Side-chain edits in a minibinder against a Streptomyces primase/polymerase-like protein

The target was a bifunctional DNA primase/polymerase-like protein from Streptomyces, or possibly one domain of it: MNQAARTVTDWLASAHPAPAQARREFDVGIALVPTGEKFDAIRLPAPVVHAAAGSEDPDAVAASLAETLPGGAVIHDAYGIGVWYYALVPPGTYANWQAPGVECLRPGTWLGVPRPDLTARPGPHWALPPHTAASVCAAQAVADLVTRGQNSLRRTPASTPERTP

The starting design was a minibinder of 90 residues: MKVTVLGREFTVTVEEDEDGIIVATAKASDPKNEIVAVLFYNPDTGSELPYFNILNSESSPVKLTAEEISEMKERLTEANRAAIEAYRAQ

Predicted structure:
């Protein structure tokens, strides 16, 4: 509960139509916050992120994200429905986002956002924690990461040596 | 175990991870709406961490009001807590 984490928490809560409610939810741990006002979010399949990083090791993935998405913020959700990373990007990114197989969430989508100090399991946590208010990834940097990951997956299919439609 | 909240059916399951954290998951039966409520419970400290996600795999928005989202989150968390209590009583 340091000053920087409180400042980031206030920024995230400001995306909620009732910021006090979001802050109460952050007090418990994870707040439900809509996209579109303060940030958009790109939903990255874990295999794409891991392929771009060349590793599934959490420390290696975090280091790769910090290098390729400087100043950004990325949530890791390895529980519930599949394994995903959510890269926070500038509001308005949805309107121009085009990457096959990787979606930018529609504005107004409610996303479970961890308190900034939650950087490990259990539950969703920051793979790349926001260090300041408005810590968003550059949309082009996320697109480049997606291209790298998808190209890597094409060269080394994960579980099947032969694939047919 | 099944529960219905706001006209949607959820299946609740409980498992224990290798660290001893008990995890209850309420997952919607609707394949187009990935509505999931999870409750992580640490039996050593008694702490709870609720998590709620209403995303879907196609990014189609779930048409719920903020009040409905809050009610759904609360009722699913209560169901997950009850499931954990039942799991622990065995």
């Amino acid at each position: 509960m340091n000053q920087a984490a409180r400042t980031v928490t206030d920024w995230l809560a400001s995306a909620h139509p009732a910021p006090a409610q979001a802050r109460r939810e952050f007090d418990v741990g994870i707040a439900l916050v809509p996209t579109g006002e303060k940030f958009d979010a790109i939903r990255l399949p874990a295999p794409v992120v891991h392929a771009a990083a060349g590793s599934e090791d959490p420390d290696a993935v975090a280091a790769s994200l910090a290098e390729t998405l400087p100043g950004g913020a990325v949530i890791h959700d390895a529980y519930g429905i599949g394994v995903w990373y959510y890269a926070l990007v500038p509001p308005g990114t949805y309107a121009n986002w085009q990457a096959p197989g990787v979606e930018c969430l529609r504005p107004g989508t409610w996303l479970g956002v961890p308190r900034p100090d939650l950087t490990a399991r259990p539950g969703p946590h920051w793979a790349l924690p926001p260090h300041t208010a408005a810590s968003v990834c550059a949309a082009q940097a996320v697109a480049d990461l997606v291209t790298r990951g998808q190209n890597s997956l094409r060269r080394t299919p994960a579980s099947t040596p032969e694939r047919t439609p | 175990m099944k529960v219905t909240v706001l006209g949607r059916e959820f299946t609740v399951t409980v498992e224990e991870d290798e660290d001893g954290i008990i995890v209850a998951t309420a997952k919607a039966s609707d394949p187009k709406n990935e509505i999931v409520a999870v409750l992580f419970y640490n039996p050593d400290t008694g702490s709870e961490l609720p998590y709620f996600n209403i995303l879907n795999s196609e990014s189609s928005p779930v048409k719920l009001t903020a009040e409905e989202i809050s009610e759904m989150k609360e009722r699913l968390t209560e169901a997950n807590r009850a499931a954990i209590e039942a799991y622990r009583a065995q």

The site combined nonpolar surface, including target Ile30, Leu32, Tyr79 and Trp110, with charged groups such as target Glu25, Arg43, Asp77 and Arg121. The binder met it with its fifth strand, nearby strands and loops, and its first helix. All structures and binding effects described here were computed rather than measured, and may be mistaken. Each candidate was made from and compared with the current lead, initially the starting design.

The first candidate changed binder proline 50 to serine, leucine 55 to glutamate and serine 59 to glutamate. The predicted effect was negative. On the fifth strand, Ser50 kept little of proline's contact with target Val28, and position 55 exchanged packing against target Tyr86 for a salt bridge with target Arg43. Loop position 59 had no lasting contact either way. The lost nonpolar packing may have outweighed the new charge pair.

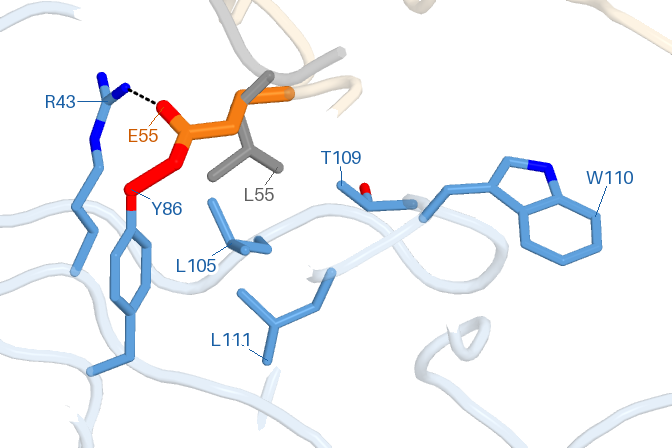
Leucine 55 to glutamate near target Arg43 and Tyr86, with the old side chain gray, the new one orange and target residues blue. Each close-up shows one of several predicted models, with close polar atoms joined by dashes; the text counts only contacts that most of the models share.

Editing isoleucine 69 to alanine, in the first helix, was computed to be strongly favorable. Both side chains rested against target Trp110, but with alanine, binder Phe52 gained a backbone hydrogen bond to target Gly112 and binder Val36 reached target Gly80, although binder Phe40 left target Pro122. The smaller residue probably let the binder's sheet settle closer. This candidate became the current lead.

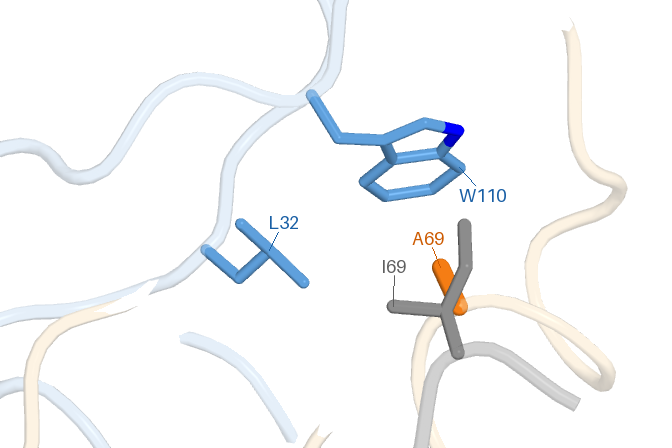
Isoleucine 69 to alanine beside target Leu32 and Trp110.

Aspartate 17 to asparagine, asparagine 56 to tyrosine and glutamate 58 to arginine together had a negative predicted effect. Neutralizing position 17 removed a salt bridge to target Arg121. In the loop after the fifth strand, Asn56 had hydrogen-bonded with target Arg106, Pro107 and Thr109, whereas tyrosine merely lay against the last of these. Position 58 stayed peripheral. The lost polar contacts offered a likely explanation, though no edit was isolated.

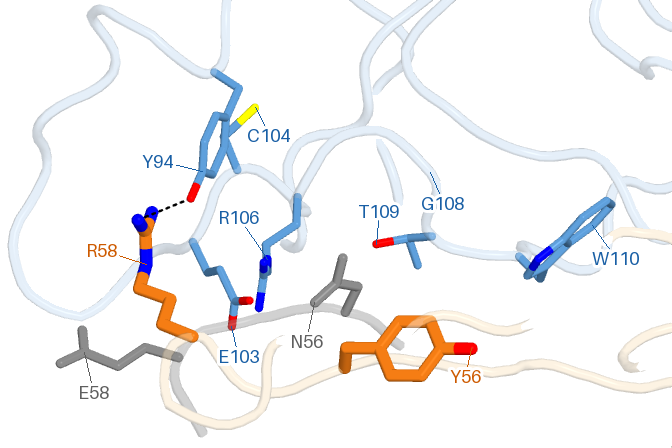
Asparagine 56 to tyrosine and glutamate 58 to arginine near target Glu103, Arg106 and Thr109.

Serine 57 to threonine was computed to be neutral. This loop residue kept its backbone hydrogen bond to target Arg106, while its hydrogen bond to target Glu103 gave way to packing, apparently an even exchange.

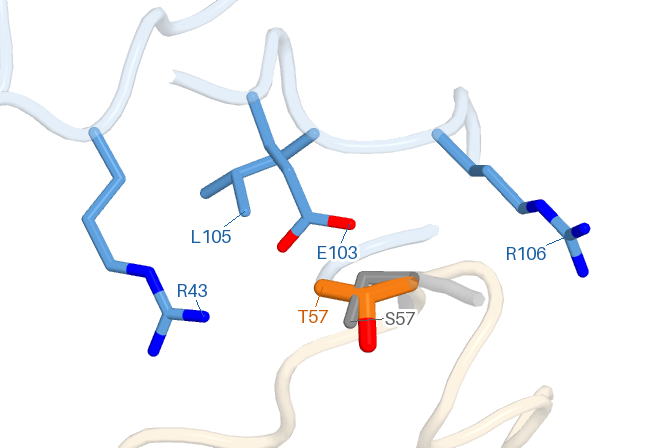
Serine 57 to threonine beside target Glu103 and Arg106.

For glutamate 48 to leucine, the predicted effect was negligible. Either side chain at this fifth-strand position only grazed target Val28, so leucine presumably had little surface to bury.

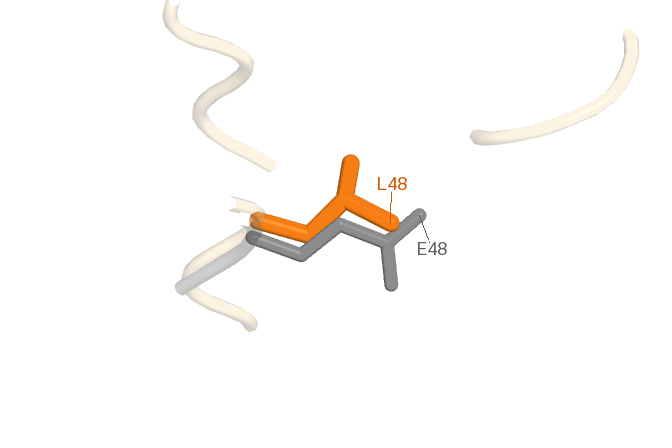
Glutamate 48 to leucine, with no target residue near enough to be drawn.

Isoleucine 54 to leucine, further along that strand, was computed to be unfavorable. Backbone pairing and packing with target Trp110 persisted, but binder Ser57 lost its backbone hydrogen bond to target Arg106. The direct contacts did not explain the result. Isoleucine branches at its beta carbon, a shape that suits strands, and may have held the following loop in place better.

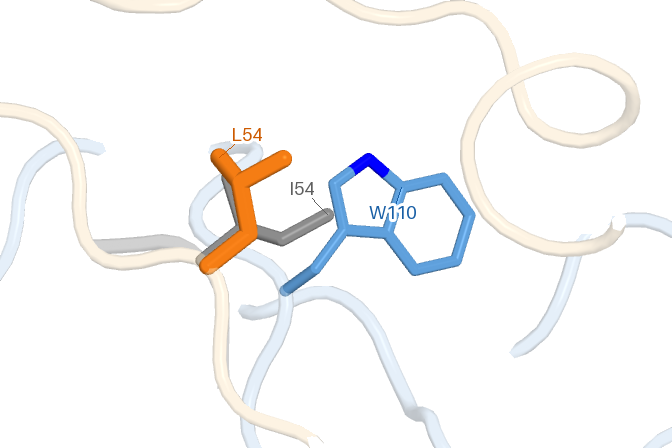
Isoleucine 54 to leucine against target Trp110.

The next candidate changed tyrosine 51 to isoleucine, and the predicted effect was strongly negative. From the fifth strand, Tyr51 had touched target Ile30, Asp77, Tyr79, Gly112 and Pro124 and hydrogen-bonded to the aspartate. Isoleucine reached only target Tyr79 and Pro124, and the salt bridges from binder Asp17 and Asp19 to target Arg121 also disappeared. The long ring with its polar tip appeared to anchor this side of the interface.

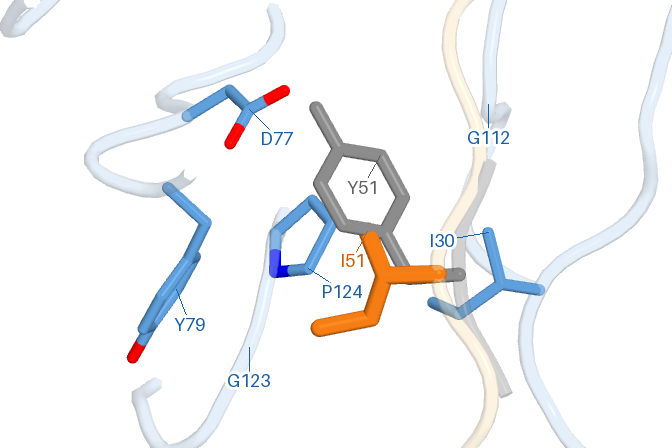
Tyrosine 51 to isoleucine among target Ile30, Asp77, Tyr79 and Pro124.

Combining leucine 49 to glutamine, threonine 65 to methionine and serine 70 to asparagine left the prediction essentially unchanged. Gln49 kept contact with target Ile30 but not Gly29, position 65 remained at the margin of target Trp110, and Asn70 preserved the helix's hydrogen bond to target Gln21. The replacements seemed to do much the same work as the originals.

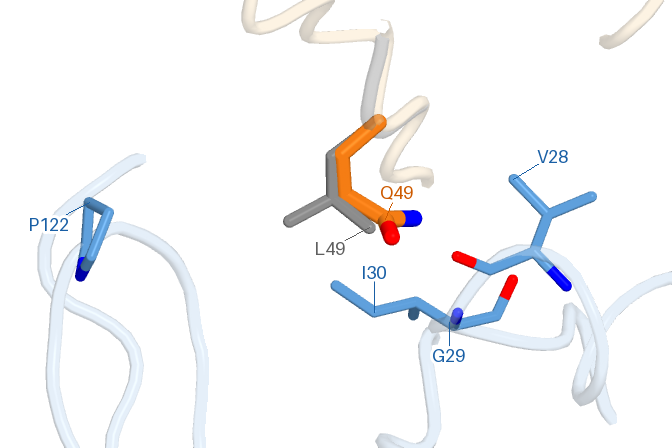
Leucine 49 to glutamine near target Val28, Gly29 and Ile30.

Valine 36 to alanine, on the fourth strand, had a positive predicted effect. Alanine still lay against target Gly80, while binder Val23 and Val38 gained contact with target Tyr79 and binder Phe40 regained target Pro122. Some contacts of binder Tyr51 and Ser57 were lost. Because glycine presents only backbone, a smaller partner may have allowed the neighboring side chains to approach. The edit joined Ala69 in the current lead.

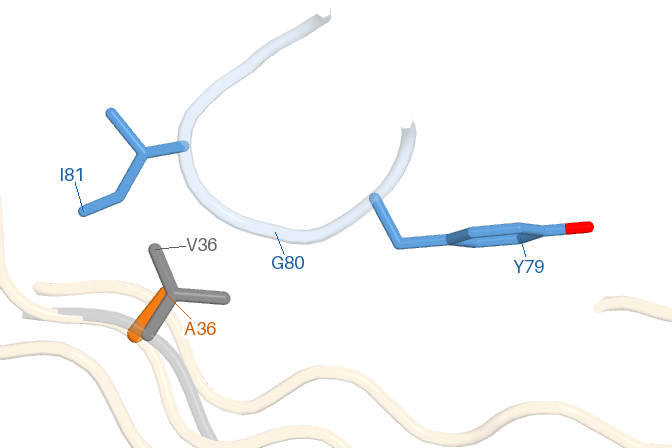
Valine 36 to alanine facing target Tyr79, Gly80 and Ile81.

A candidate carrying leucine 55 to tyrosine, asparagine 56 to methionine and lysine 73 to asparagine was computed to be strongly unfavorable. Tyr55 gained a hydrogen bond to target Tyr86, but Met56 lacked asparagine's bond to the backbone of target Pro107. Asn73 lost the salt bridge to target Glu25 and most contact with target Leu32, and binder Asn53 no longer bonded to target Asp77. The penalty could not be apportioned, although Asn56 had again been replaced in a poorer candidate.

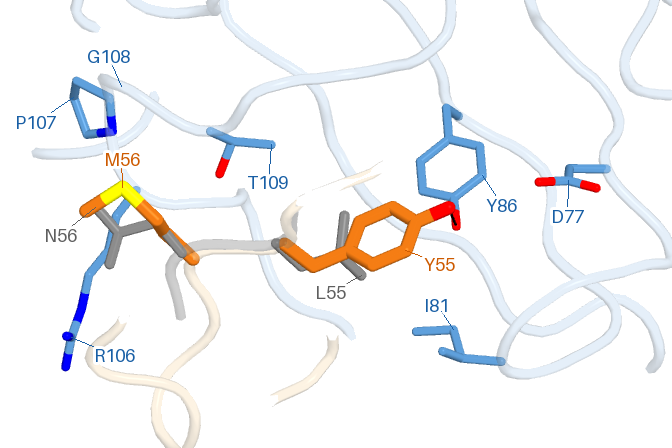
Leucine 55 to tyrosine and asparagine 56 to methionine near target Tyr86, Arg106 and Pro107.

For valine 23 to isoleucine, phenylalanine 52 to leucine and leucine 55 to isoleucine, the joint predicted effect was positive. Ile23, on the third strand, stayed against target Tyr79, and Leu52 retained both the contact with target Leu32 and the backbone bond to target Gly112. Ile55 still touched target Ile81 but exchanged target Arg43 for Leu105, while binder Asn53 gained contact with target Leu111. These modest changes in nonpolar shape may have improved the fit, though none could be credited alone. All three entered the current lead.

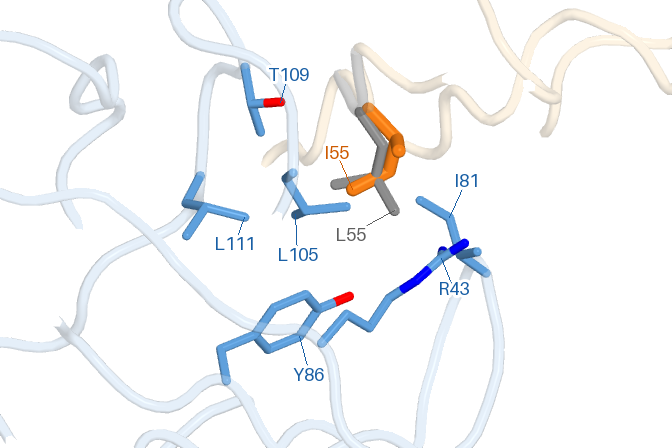
Leucine 55 to isoleucine among target Arg43, Ile81 and Leu105.

Aspartate 17 to glutamate made no appreciable computed difference. The longer side chain reached from the second strand to form a salt bridge with target Arg121, which aspartate by then scarcely contacted. Such pairs often yield little when water competes for both charges.

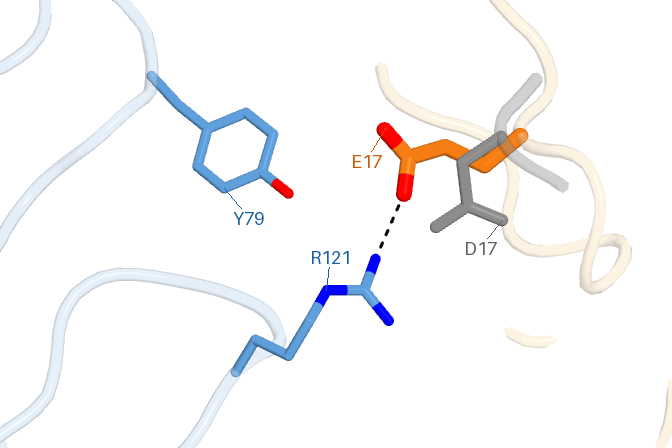
Aspartate 17 to glutamate near target Tyr79 and Arg121.

The predicted effect of valine 38 to asparagine was negative. This fourth-strand position largely lost contact with target Tyr79, and packing shifted elsewhere, with binder Ile55 leaving target Ile81. A polar amide was probably a poorer partner for the aromatic ring than valine's methyl groups.

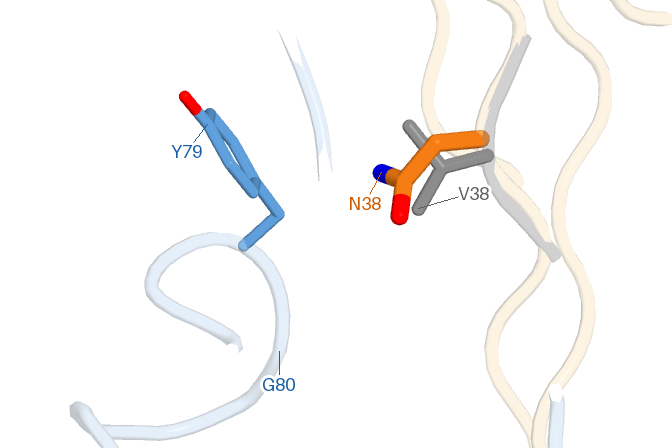
Valine 38 to asparagine beside target Tyr79 and Gly80.

Lysine 73 to glutamate, in the first helix, was computed to be neutral. The salt bridge with target Glu25 became a close pairing of like charges, and a hydrogen bond to the backbone of target Ile30 vanished, but contact with target Leu32 survived. Tolerance of this reversal suggested that the charge mattered little.

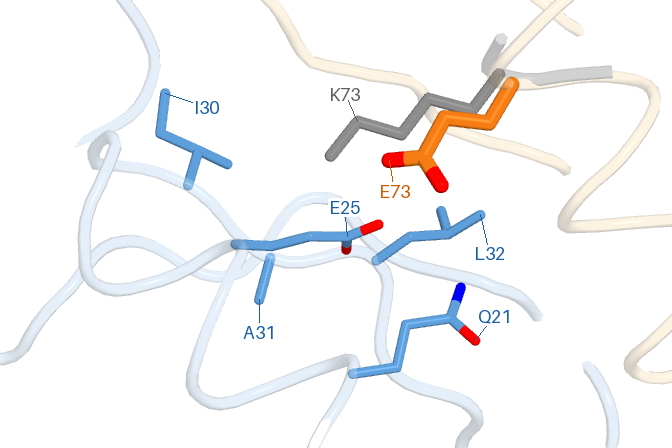
Lysine 73 to glutamate near target Glu25, Ile30 and Leu32.

Changing phenylalanine 40 to tyrosine had a negligible predicted effect. The ring, on the fourth strand, remained against target Pro122 and Gly123 but left target Tyr79. Binder Glu15 engaged that tyrosine instead, perhaps compensating.

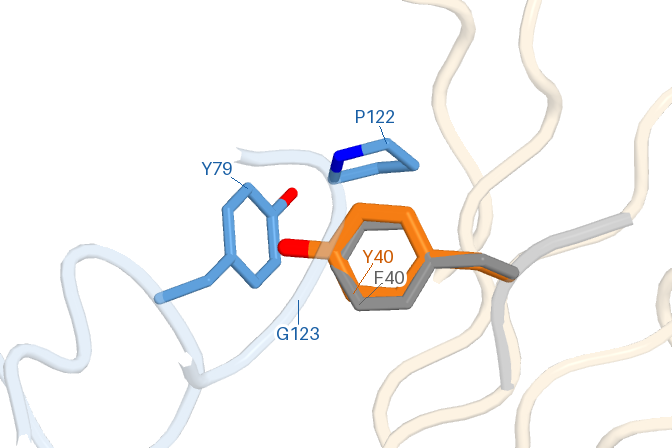
Phenylalanine 40 to tyrosine beside target Tyr79, Pro122 and Gly123.

Serine 57 to threonine recurred on the updated lead and was again computed to be neutral. The backbone bond to target Arg106 held, and added packing against target Glu103 brought no evident benefit.

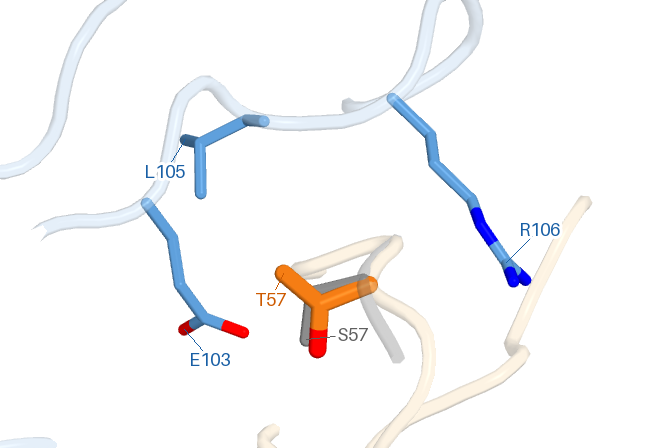
Serine 57 to threonine near target Glu103, Leu105 and Arg106.

With lysine 73 to leucine, the prediction stayed level. Leucine gave up the polar contacts with target Glu25 and Ile30 and kept only the packing against target Leu32, which suggested that a nonpolar contact sufficed here.

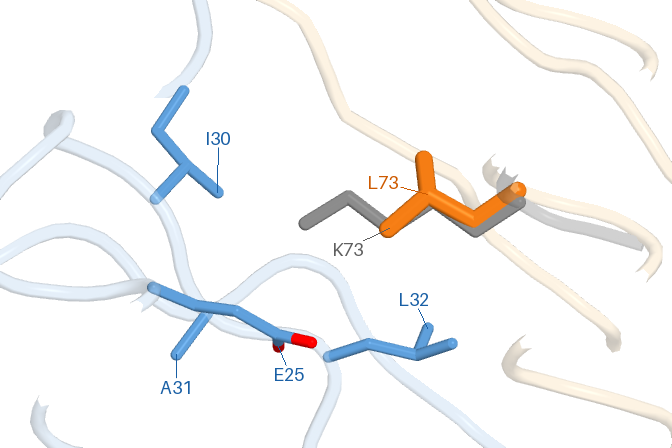
Lysine 73 to leucine beside target Glu25 and Leu32.

Isoleucine 23 to valine, lysine 63 to tyrosine and lysine 73 to tyrosine were together computed to be neutral. Val23 still met target Tyr79, loop residue Tyr63 found no stable partner, and Tyr73 lay against target Glu25 and Leu32 while bonding to the backbone of target Ile30. Unless the edits offset one another, the extra carbon of Ile23 contributed little.

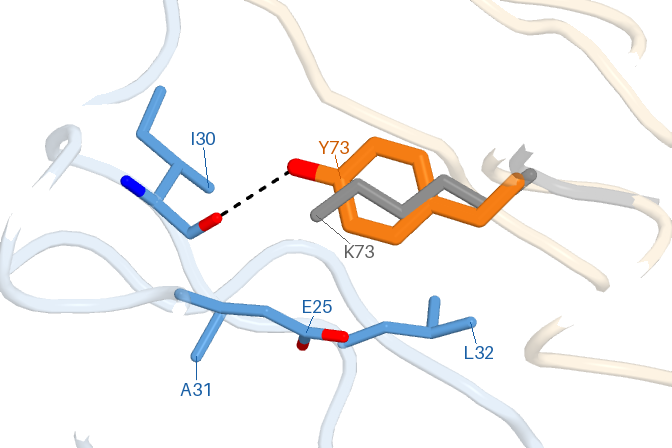
Lysine 73 to tyrosine near target Glu25, Ile30 and Leu32.

The best design overall carried isoleucine 69 to alanine, valine 36 to alanine, valine 23 to isoleucine, phenylalanine 52 to leucine and leucine 55 to isoleucine. Their combined effect relative to the start was computed to be strongly favorable, and the interface was modelled with confidence. Its sequence was: MKVTVLGREFTVTVEEDEDGIIIATAKASDPKNEIAAVLFYNPDTGSELPYLNIINSESSPVKLTAEEASEMKERLTEANRAAIEAYRAQ

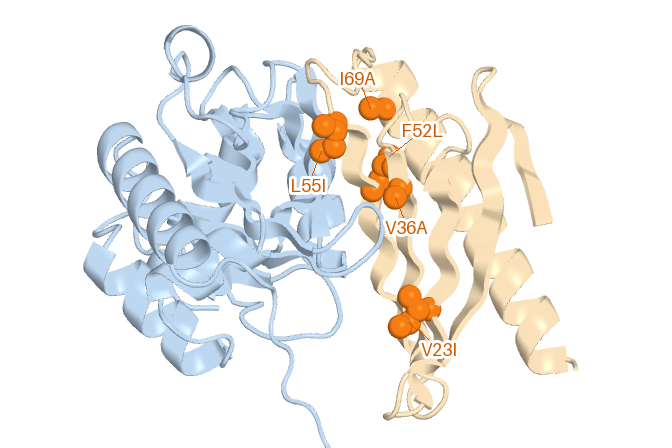
The final complex, with the target pale blue, the binder pale orange and side chains that differ from the start shown as orange spheres.

Taken together, the predictions favored a binder whose fifth strand paired through the backbone of positions 52 and 54 with target Gly112 and Trp110. Along that strand they favored tyrosine at 51, reaching target Asp77, and isoleucine at 54. Leucine at 52, isoleucine at 55 and a hydrogen-bonding asparagine at 56 were supported only by combined edits. Around the strand, the preference was for alanine at 69 and 36, facing target Trp110 and Gly80, and for a nonpolar residue at 38 against target Tyr79. Either aromatic residue tried served at 40, and position 73 accepted varied side chains that reached target Leu32. The predictions gave little reward for salt bridges from binder positions 17 and 73, and they weighed against extra bulk at 36 or 69, a polar amide at 38, leucine at 54 and, especially, loss of the tyrosine at 51.